# An antibody Fv against an Smr domain-containing protein

A binder at this site must cover exposed hydrophobic side chains while accommodating the charged and polar groups around them, which are costly to remove from water without a partner. The target is an Smr domain-containing protein from Choreotrichia, and the site is mostly helical. Every conclusion here about structure or binding comes from computational prediction, not measurement.

Target sequence: MEIHELQRKIEQNRSKTSEFVFNSRNTEKSVNVMIDLHGLTKVEALRVTRTRLQMTQDGLTAGSINPNAGDNKNHFFKIVAGAGNHSGVRGAVLKPAVEKMLIENNYEHYANMQHGVFLVRLRK

Starting Fv: VH: DVQLQESGPSLVKPSQTLSLTCSVTGDSISFDAWSWIRKFPGNRLEYMGYVFFIGITYYNPSLKSRISITRDTSKNQYYLDLNSVTTEDTATYYCANLYRDYWGQGTLVTVSA VL: DIVLTQSPATLSVTPGNSVSLSCRASQSIGNVLHWYQQKSHESPRLLIKYADTRESGIPSRFRGRGRGTRFRLSINSVETEDFGMYFCQQTAAGNQTFGGGTKLEIK

A model of the two together, with the target as the first chain:
């Protein structure tokens, strides 16, 4: 087996494992209220999180998603990036990257950096 | 960087299933929303639906009994199946990522006896 | 479904003049309304997102306005490369729709 073919098979297996972990931690019923980024690279995590925040905000603005705070106004979206200690090296990379993305896009949020959790406030 | 390419038959007979493939290069399809849109003769656009992570789909209600959008992340491809076509399904079909404004070039599919 | 109605269907203009295109939504959609341009034999191109925000690289002569149910796209001093189809689109989660389009053509 050529080195290039082996490298390709290793990347395919990494990608399949990443998708399996992500799918086990995220459900269709929770898609509008949270996302768990365990198993994703930085690029993957930022991509999916941006898209979910945009889709959720669009639905809130247009009225196809109901705010979850009970005041018909505020909607909280939870991002689980993982703590560095028990989420491994990948958690240590994701936490600052997600925070930077939230700041750059002016998302109001609360962060628990020790546990790698962000709570984003979206508004109708 | 990111490129989308539609492929499939250019001619389909009435009552058959129209099947198209979108091949995506330069990025993984696993973690984003991927859409099909069609343009009819006369330049009207119709949004057909999307597939997203964990297999979440949305289908245009006017098509929902006939449409299926699926994906194969190991091939980095996603698919359109439209059942029971008629001549009114003749259109240029686009694959797209609308949130990043990526579009394929479009493929004309003619439905004719 | 949210119906988007564009008017006029066709707009003839001499280059250098300004035009305004209309899009009306059947129910309020806030600012979740986007404008696309499609020239002959090309894929659609995003011009304006969220009613009034130009995409990167879009000339300042394109301006969007509106909120709720009434939206307009203005093109100040139309240039020859501006002729083609213009579509409005709304992207509420899952239930996206396009308007019927306005053809901008040379007078």
């Amino acid at each position: 087996m050529e080195i290039h073919e082996l490298q390709r098979k290793i990347e395919q297996n990494r990608s399949k494992t990443s998708e399996f972990v992500f799918n086990s931690r995220n459900t269709e019923k929770s898609v509008n209220v949270m996302i768990d980024l365990h198993g994703l690279t930085k690029v993957e995590a930022l991509r999916v999180t941006r898209t979910r925040l945009q889709m959720t905000q669009d639905g809130l603005t247009a009225g196809s998603i109901n705010p979850n705070a009970g005041d018909n106004k505020n909607h909280f979206f939870k991002i689980v990036a993982g703590a560095g200690n028990h989420s491994g090296v990948r958690g240590a990379v994701l936490k600052p990257a997600v925070e930077k993305m939230l700041i750059e896009n002016n998302y109001e949020h609360y962060a628990n950096m020790q546990h790698g959790v962000f709570l984003v406030r979206l508004r109708k | 960087d990111v490129q989308l390419q539609e492929s499939g038959p250019s001619l389909v007979k009435p009552s058959q299933t129209l099947s198209l493939t979108c091949s995506v290069t330069g990025d993984s399809i696993s973690f984003d929303a991927w859409s099909w849109i069609r343009k009819f003769p006369g330049n009207r656009l119709e949004y057909m639906g999307y597939v997203f992570f964990i297999g979440i789909t949305y289908y245009n209600p006017s098509l929902k009994s006939r449409i299926s959008i699926t994906r194969d992340t190991s091939k980095n491809q996603y698919y359109l199946d439209l059942n029971s076509v008629t001549t009114e399904d003749t259109a240029t079909y686009y694959c797209a990522n609308l949130y990043r404004d990526y579009w394929g070039q479009g493929t004309l599919v003619t439905v004719s006896a | 479904d949210i119906v988007l109605t564009q008017s006029p269907a066709t707009l003839s203009v001499t280059p250098g003049n300004s035009v305004s295109l209309s899009c009306r939504a059947s129910q309020s959609i806030g600012n979740v309304l986007h404008w696309y341009q499609q020239k002959s034999h090309e894929s659609p191109r995003l011009l304006i997102k969220y009613a009034d925000t130009r995409e990167s690289g879009i000339p300042s002569r394109f301006r969007g306005r509106g909120r709720g149910t009434r939206f307009r796209l203005s093109i100040n001093s139309v240039e020859t490369e501006d002729f083609g189809m213009y579509f409005c689109q709304q992207t509420a989660a899952g239930n996206q729709t396009f308007g019927g389009g306005t053809k901008l053509e040379i007078k």

Numbering is sequential along each chain. HC and LC mark the antibody's heavy and light chains, and residues without either label belong to the target. Each round mutates the parent sequence, meaning the best design so far.

## 1. HC I54R

HC Ile54, in CDR-H2, rests against Phe22, Asn23 and Thr27. The I54R variant is predicted to bind much more strongly and becomes the parent sequence.

The arginine lies along Asn23 and hydrogen-bonds to its backbone, suggesting that this polar edge suits a long hydrogen-bond donor. HC Phe53 gains Asn26 and Thr27, and HC Ser30 reaches Glu19, while HC Asp32 and HC Tyr50 lose contacts.

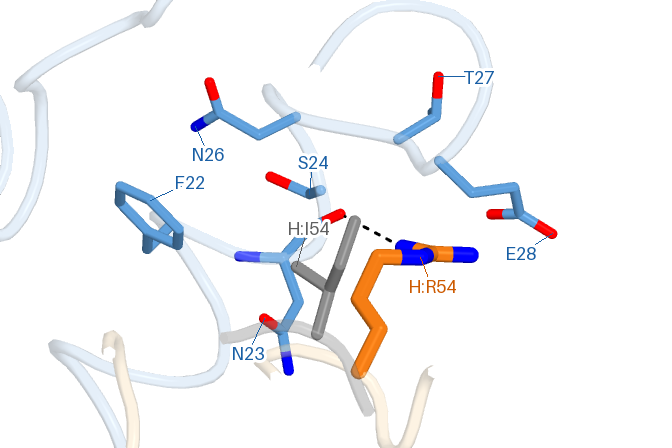
HC I54R near Phe22, Asn23, Asn26 and Thr27, with the old side chain gray, the new one orange and target residues blue. Here and below, any dashes link polar atoms that lie close in one sampled model; the description keeps to bonds found in a majority of the models.

## 2. HC F52V

HC Phe52, also in CDR-H2, touches Val31 and Met55. Once F52V is in the sequence, predicted affinity is lower, and the mutation is dropped.

Valine makes no lasting contact and is presumably too short to reach this hydrophobic pair.

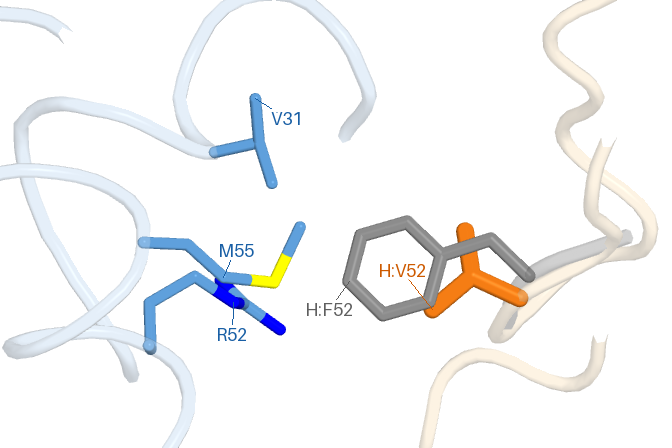
HC F52V with Val31, Arg52 and Met55.

## 3. HC R100K + LC I29P + LC Y50M

HC Arg100 (CDR-H3) lies against the like-charged Arg47, LC Ile29 (CDR-L1) grazes Thr61 and Ala62, and LC Tyr50 (CDR-L2) contacts and hydrogen-bonds to Asp58. After these mutations, the binder is expected to bind far more loosely, and the parent sequence stands.

No reliable complex emerges. Methionine cannot replace the tyrosine hydroxyl and proline may distort its loop, but the effects cannot be separated.

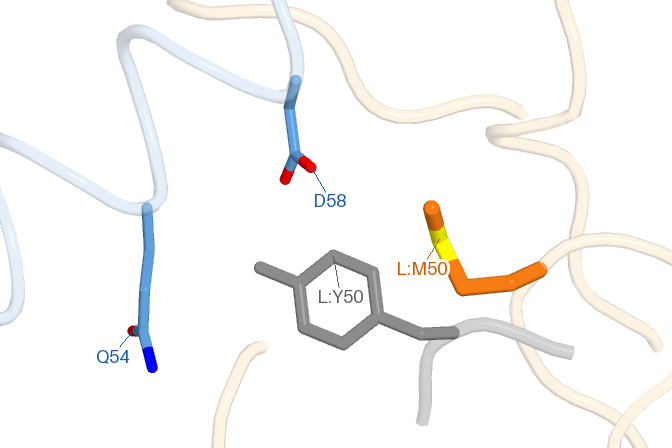
LC Y50M with Gln54 and Asp58.

## 4. HC Y99V

HC Tyr99, in CDR-H3, covers Thr51, Gln54 and Met55 and hydrogen-bonds to Asp58. The Y99V variant is predicted to bind much less strongly and is discarded.

Its placement on the target is uncertain. Valine removes both ring and hydroxyl, plausibly leaving this helical face uncovered.

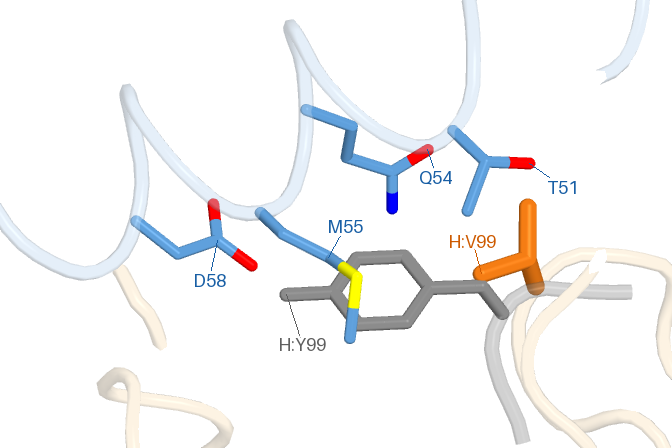
HC Y99V with Thr51, Gln54, Met55 and Asp58.

## 5. HC Y99W + LC T91S

HC Tyr99 and LC Thr91 (CDR-L3) both hydrogen-bond to Asp58, the tyrosine also covering Thr51, Gln54 and Met55. With Y99W + T91S in the sequence, affinity is expected to be higher, and both are carried forward.

Tryptophan touches all four residues without the hydrogen bond, serine keeps its bond to Asp58, and HC Phe52 gains Arg52. Broad aromatic coverage may matter more than the tyrosine hydroxyl, although neither mutation is tested alone.

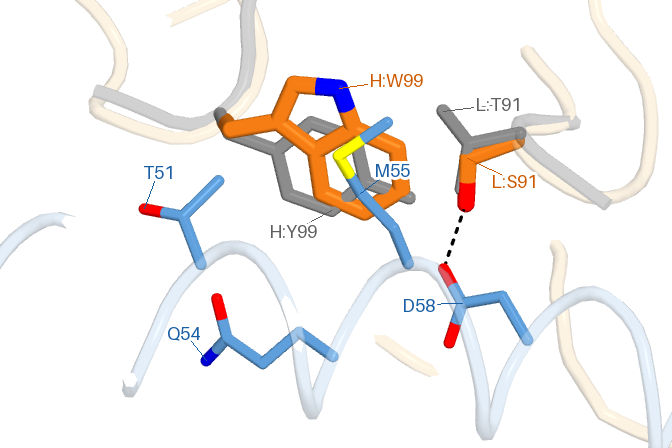
HC Y99W + LC T91S with Thr51, Gln54, Met55 and Asp58.

## 6. HC F31R + HC F52E + HC R100T

HC Phe31 (CDR-H1) sits among Glu19, Phe22, Leu40, Glu44 and Val48. HC Phe52 touches Val31, Arg52 and Met55, and HC Arg100 adjoins Arg47. After these mutations, modelled binding is far looser, so none is kept.

The model finds no dependable pose. Despite opposite charges nearby, placing charged groups against two hydrophobic patches is probably costly, and R100T may also contribute.

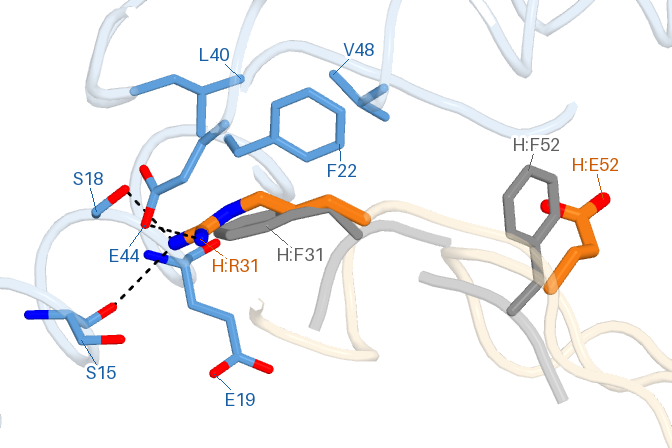
HC F31R + HC F52E with Glu19, Phe22, Leu40, Glu44 and Val48.

## 7. HC F52W + HC F53N

In CDR-H2, HC Phe52 meets Val31, Arg52 and Met55, while HC Phe53 spans Phe22, Asn26, Thr27 and Val31. This variant is expected to bind much less strongly, leaving the parent sequence unchanged.

Tryptophan preserves its predecessor's contacts. Asparagine hydrogen-bonds to Asn23 but retains only Phe22 of the former partners, and HC Ser30 and HC Thr73 no longer lie against Glu19. Loss of the HC Phe53 ring is a plausible cause, though it is not isolated.

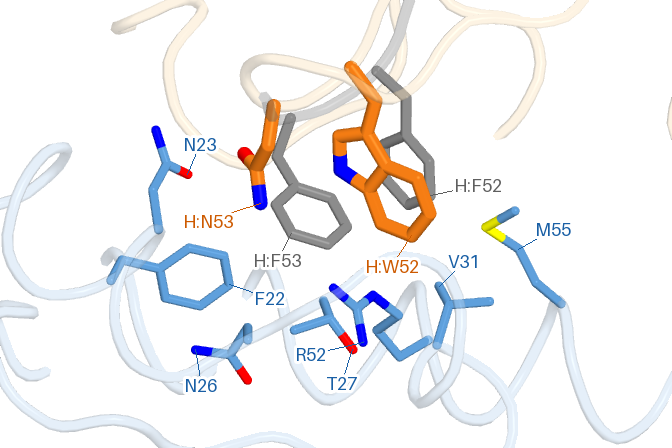
HC F52W + HC F53N with Phe22, Asn23, Val31, Arg52 and Met55.

## 8. HC D32N + HC F52M + HC R54F

HC Asp32 (CDR-H1) brushes Val48 and Thr51, HC Phe52 contacts Val31, Arg52 and Met55, and HC Arg54 bonds to the Asn23 backbone. Once these mutations are in the sequence, predicted affinity is much lower, and they are rejected.

Asparagine only skims Arg47, and methionine keeps just Met55. Phenylalanine touches Phe22, Asn23, Asn26 and Thr27 but cannot replace the hydrogen bond. HC Phe53 trades Asn26 and Thr27 for Arg52, and HC Trp99 loses Asp58, so several losses may combine.

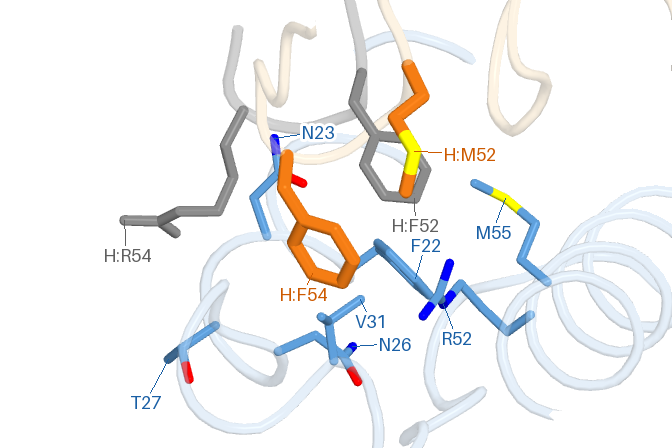
HC F52M + HC R54F with Phe22, Asn23, Asn26, Thr27, Val31 and Met55.

## 9. LC V32A

LC Val32, in CDR-L1, rests on Asp58 and Thr61. After V32A, the binder is predicted to bind more loosely, and valine stays.

Alanine reaches only Asp58, and HC Phe53 loses Val31. The valine methyl groups apparently fill useful space beside Thr61.

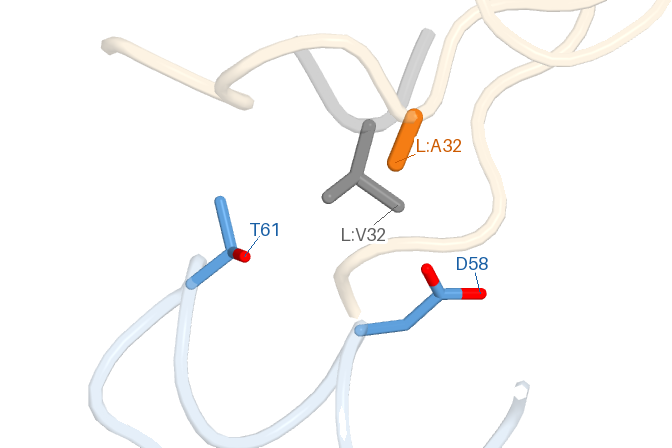
LC V32A with Asp58 and Thr61.

## 10. HC R54D

HC Arg54 lies along Asn23 and bonds to its backbone. The R54D variant is predicted to bind much less strongly and is set aside.

No convincing pose is obtained. Short, anionic aspartate cannot donate a side-chain hydrogen bond and may be repelled by backbone carbonyl oxygens.

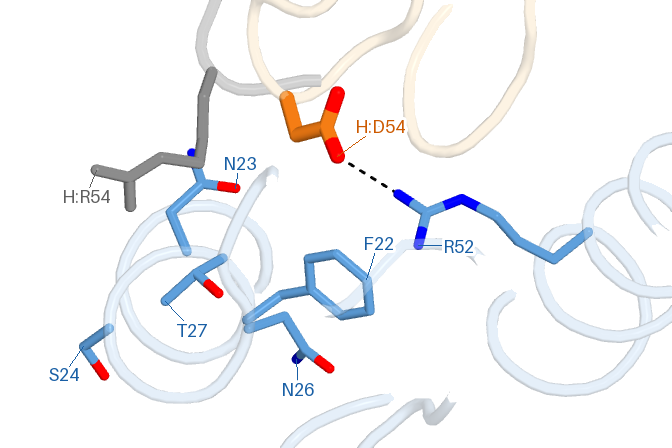
HC R54D with Phe22, Asn23, Asn26, Thr27 and Arg52.

## 11. HC S30A + LC A93G + LC G94P

HC Ser30 (CDR-H1) touches Glu19. In CDR-L3, LC Ala93 grazes Ser64 and LC Gly94 has no steady partner. With these mutations in the sequence, affinity is expected to be higher, giving a new parent sequence.

The new alanine keeps Glu19, and neither LC position makes persistent contact. Elsewhere, the HC Gly26 backbone bonds to Arg47 and HC Arg54 adds a bond to the Asn26 backbone, while HC Phe52 loses Arg52. The mutated residues' own contacts do not explain the gain, which may reflect altered loop shape.

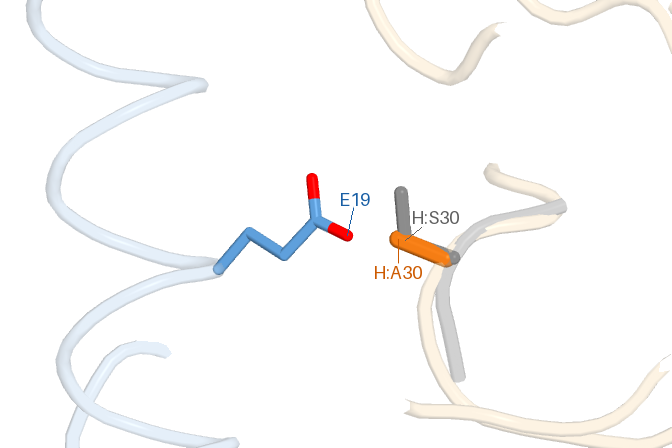
HC S30A with Glu19.

## 12. HC R54G

HC Arg54 now bonds to the backbones of both Asn23 and Asn26. After R54G, computed binding is far looser, so arginine remains.

Glycine bonds to Asn23 through its own backbone, and the bond from HC Gly26 to Arg47 disappears. A main-chain contact seemingly cannot replace the side chain's reach.

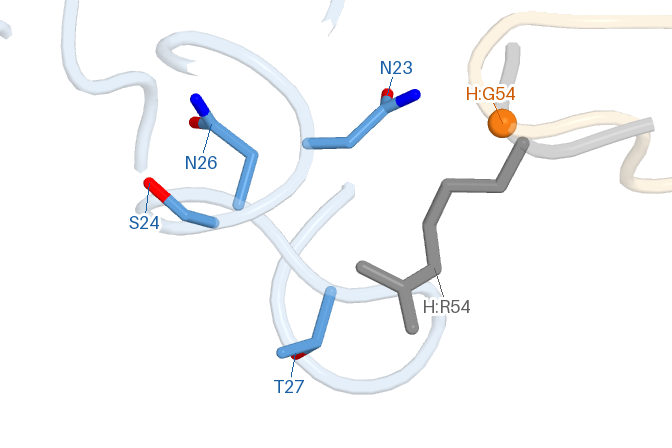
HC R54G with Asn23, Ser24, Asn26 and Thr27.

## 13. HC A30S + LC Y50F + LC A92D

HC Ala30 touches Glu19, LC Tyr50 hydrogen-bonds to Asp58, and the backbone of LC Ala92 (CDR-L3) bonds to Ser64. This variant is expected to bind much less strongly and is not retained.

The complex cannot be modelled with confidence. Removing a hydroxyl partner of Asp58 while adding negative charge to CDR-L3 could be responsible, but no single mutation can be blamed.

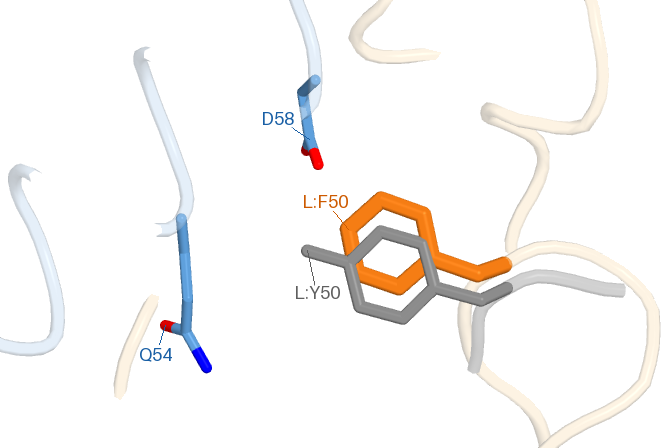
LC Y50F with Gln54 and Asp58, the variant overlaid on the earlier design's pose.

## 14. HC R54Y

HC Arg54 bridges the Asn23 and Asn26 backbones. Once R54Y is in the sequence, predicted affinity is much lower, and the parent sequence is kept.

Tyrosine touches Phe22, Asn23 and Asn26, but hydrogen-bonds only to Asn23, through its own backbone. HC Phe31, HC Asp32 and HC Phe53 gain contacts, whereas HC Gly26 and HC Asp27 lose contacts with Arg47, and HC Phe52 loses Val31. Extra packing apparently does not compensate for arginine's bonds.

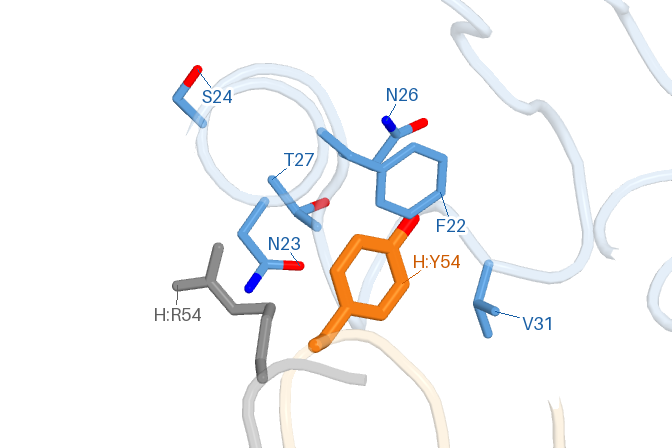
HC R54Y with Phe22, Asn23, Asn26, Thr27 and Val31.

## What the predictions favor

The best design comes from round 11 and carries HC S30A + I54R + Y99W and LC T91S + A93G + G94P. Its interface is confidently modelled, and it is predicted to bind far more strongly than the starting Fv.

Final sequence: VH: DVQLQESGPSLVKPSQTLSLTCSVTGDSIAFDAWSWIRKFPGNRLEYMGYVFFRGITYYNPSLKSRISITRDTSKNQYYLDLNSVTTEDTATYYCANLWRDYWGQGTLVTVSA VL: DIVLTQSPATLSVTPGNSVSLSCRASQSIGNVLHWYQQKSHESPRLLIKYADTRESGIPSRFRGRGRGTRFRLSINSVETEDFGMYFCQQSAGPNQTFGGGTKLEIK

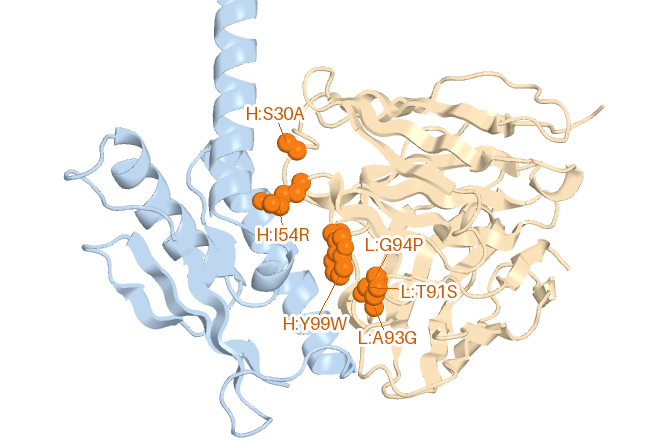
The final complex, with the target pale blue, the binder pale orange and side chains that differ from the start as orange spheres.

The predictions favor aromatic cover of the hydrophobic surface: HC Phe31 on Phe22, Leu40 and Val48, HC Phe52 on Val31, HC Phe53 on Phe22 and Val31, and a large ring at HC 99 across Thr51, Gln54 and Met55. LC Val32 adds packing on Thr61.

Around this surface they favor matched polar partners, most clearly arginine at HC 54 for the Asn23 and Asn26 backbones. Asp58 receives hydroxyls from LC Tyr50 and LC Ser91. Salt bridges join HC Asp27 to Arg47 and the framework HC Arg71 to Glu19, though neither is probed by mutation.

The predictions argue against shrinking HC 52, HC 99 or LC 32, and against acidic, aromatic or glycine replacements at HC 54. With less certainty, because these mutations come only in combination, they also discourage charged or small polar residues at HC 31, 52 and 53, and removal of the LC Tyr50 hydroxyl.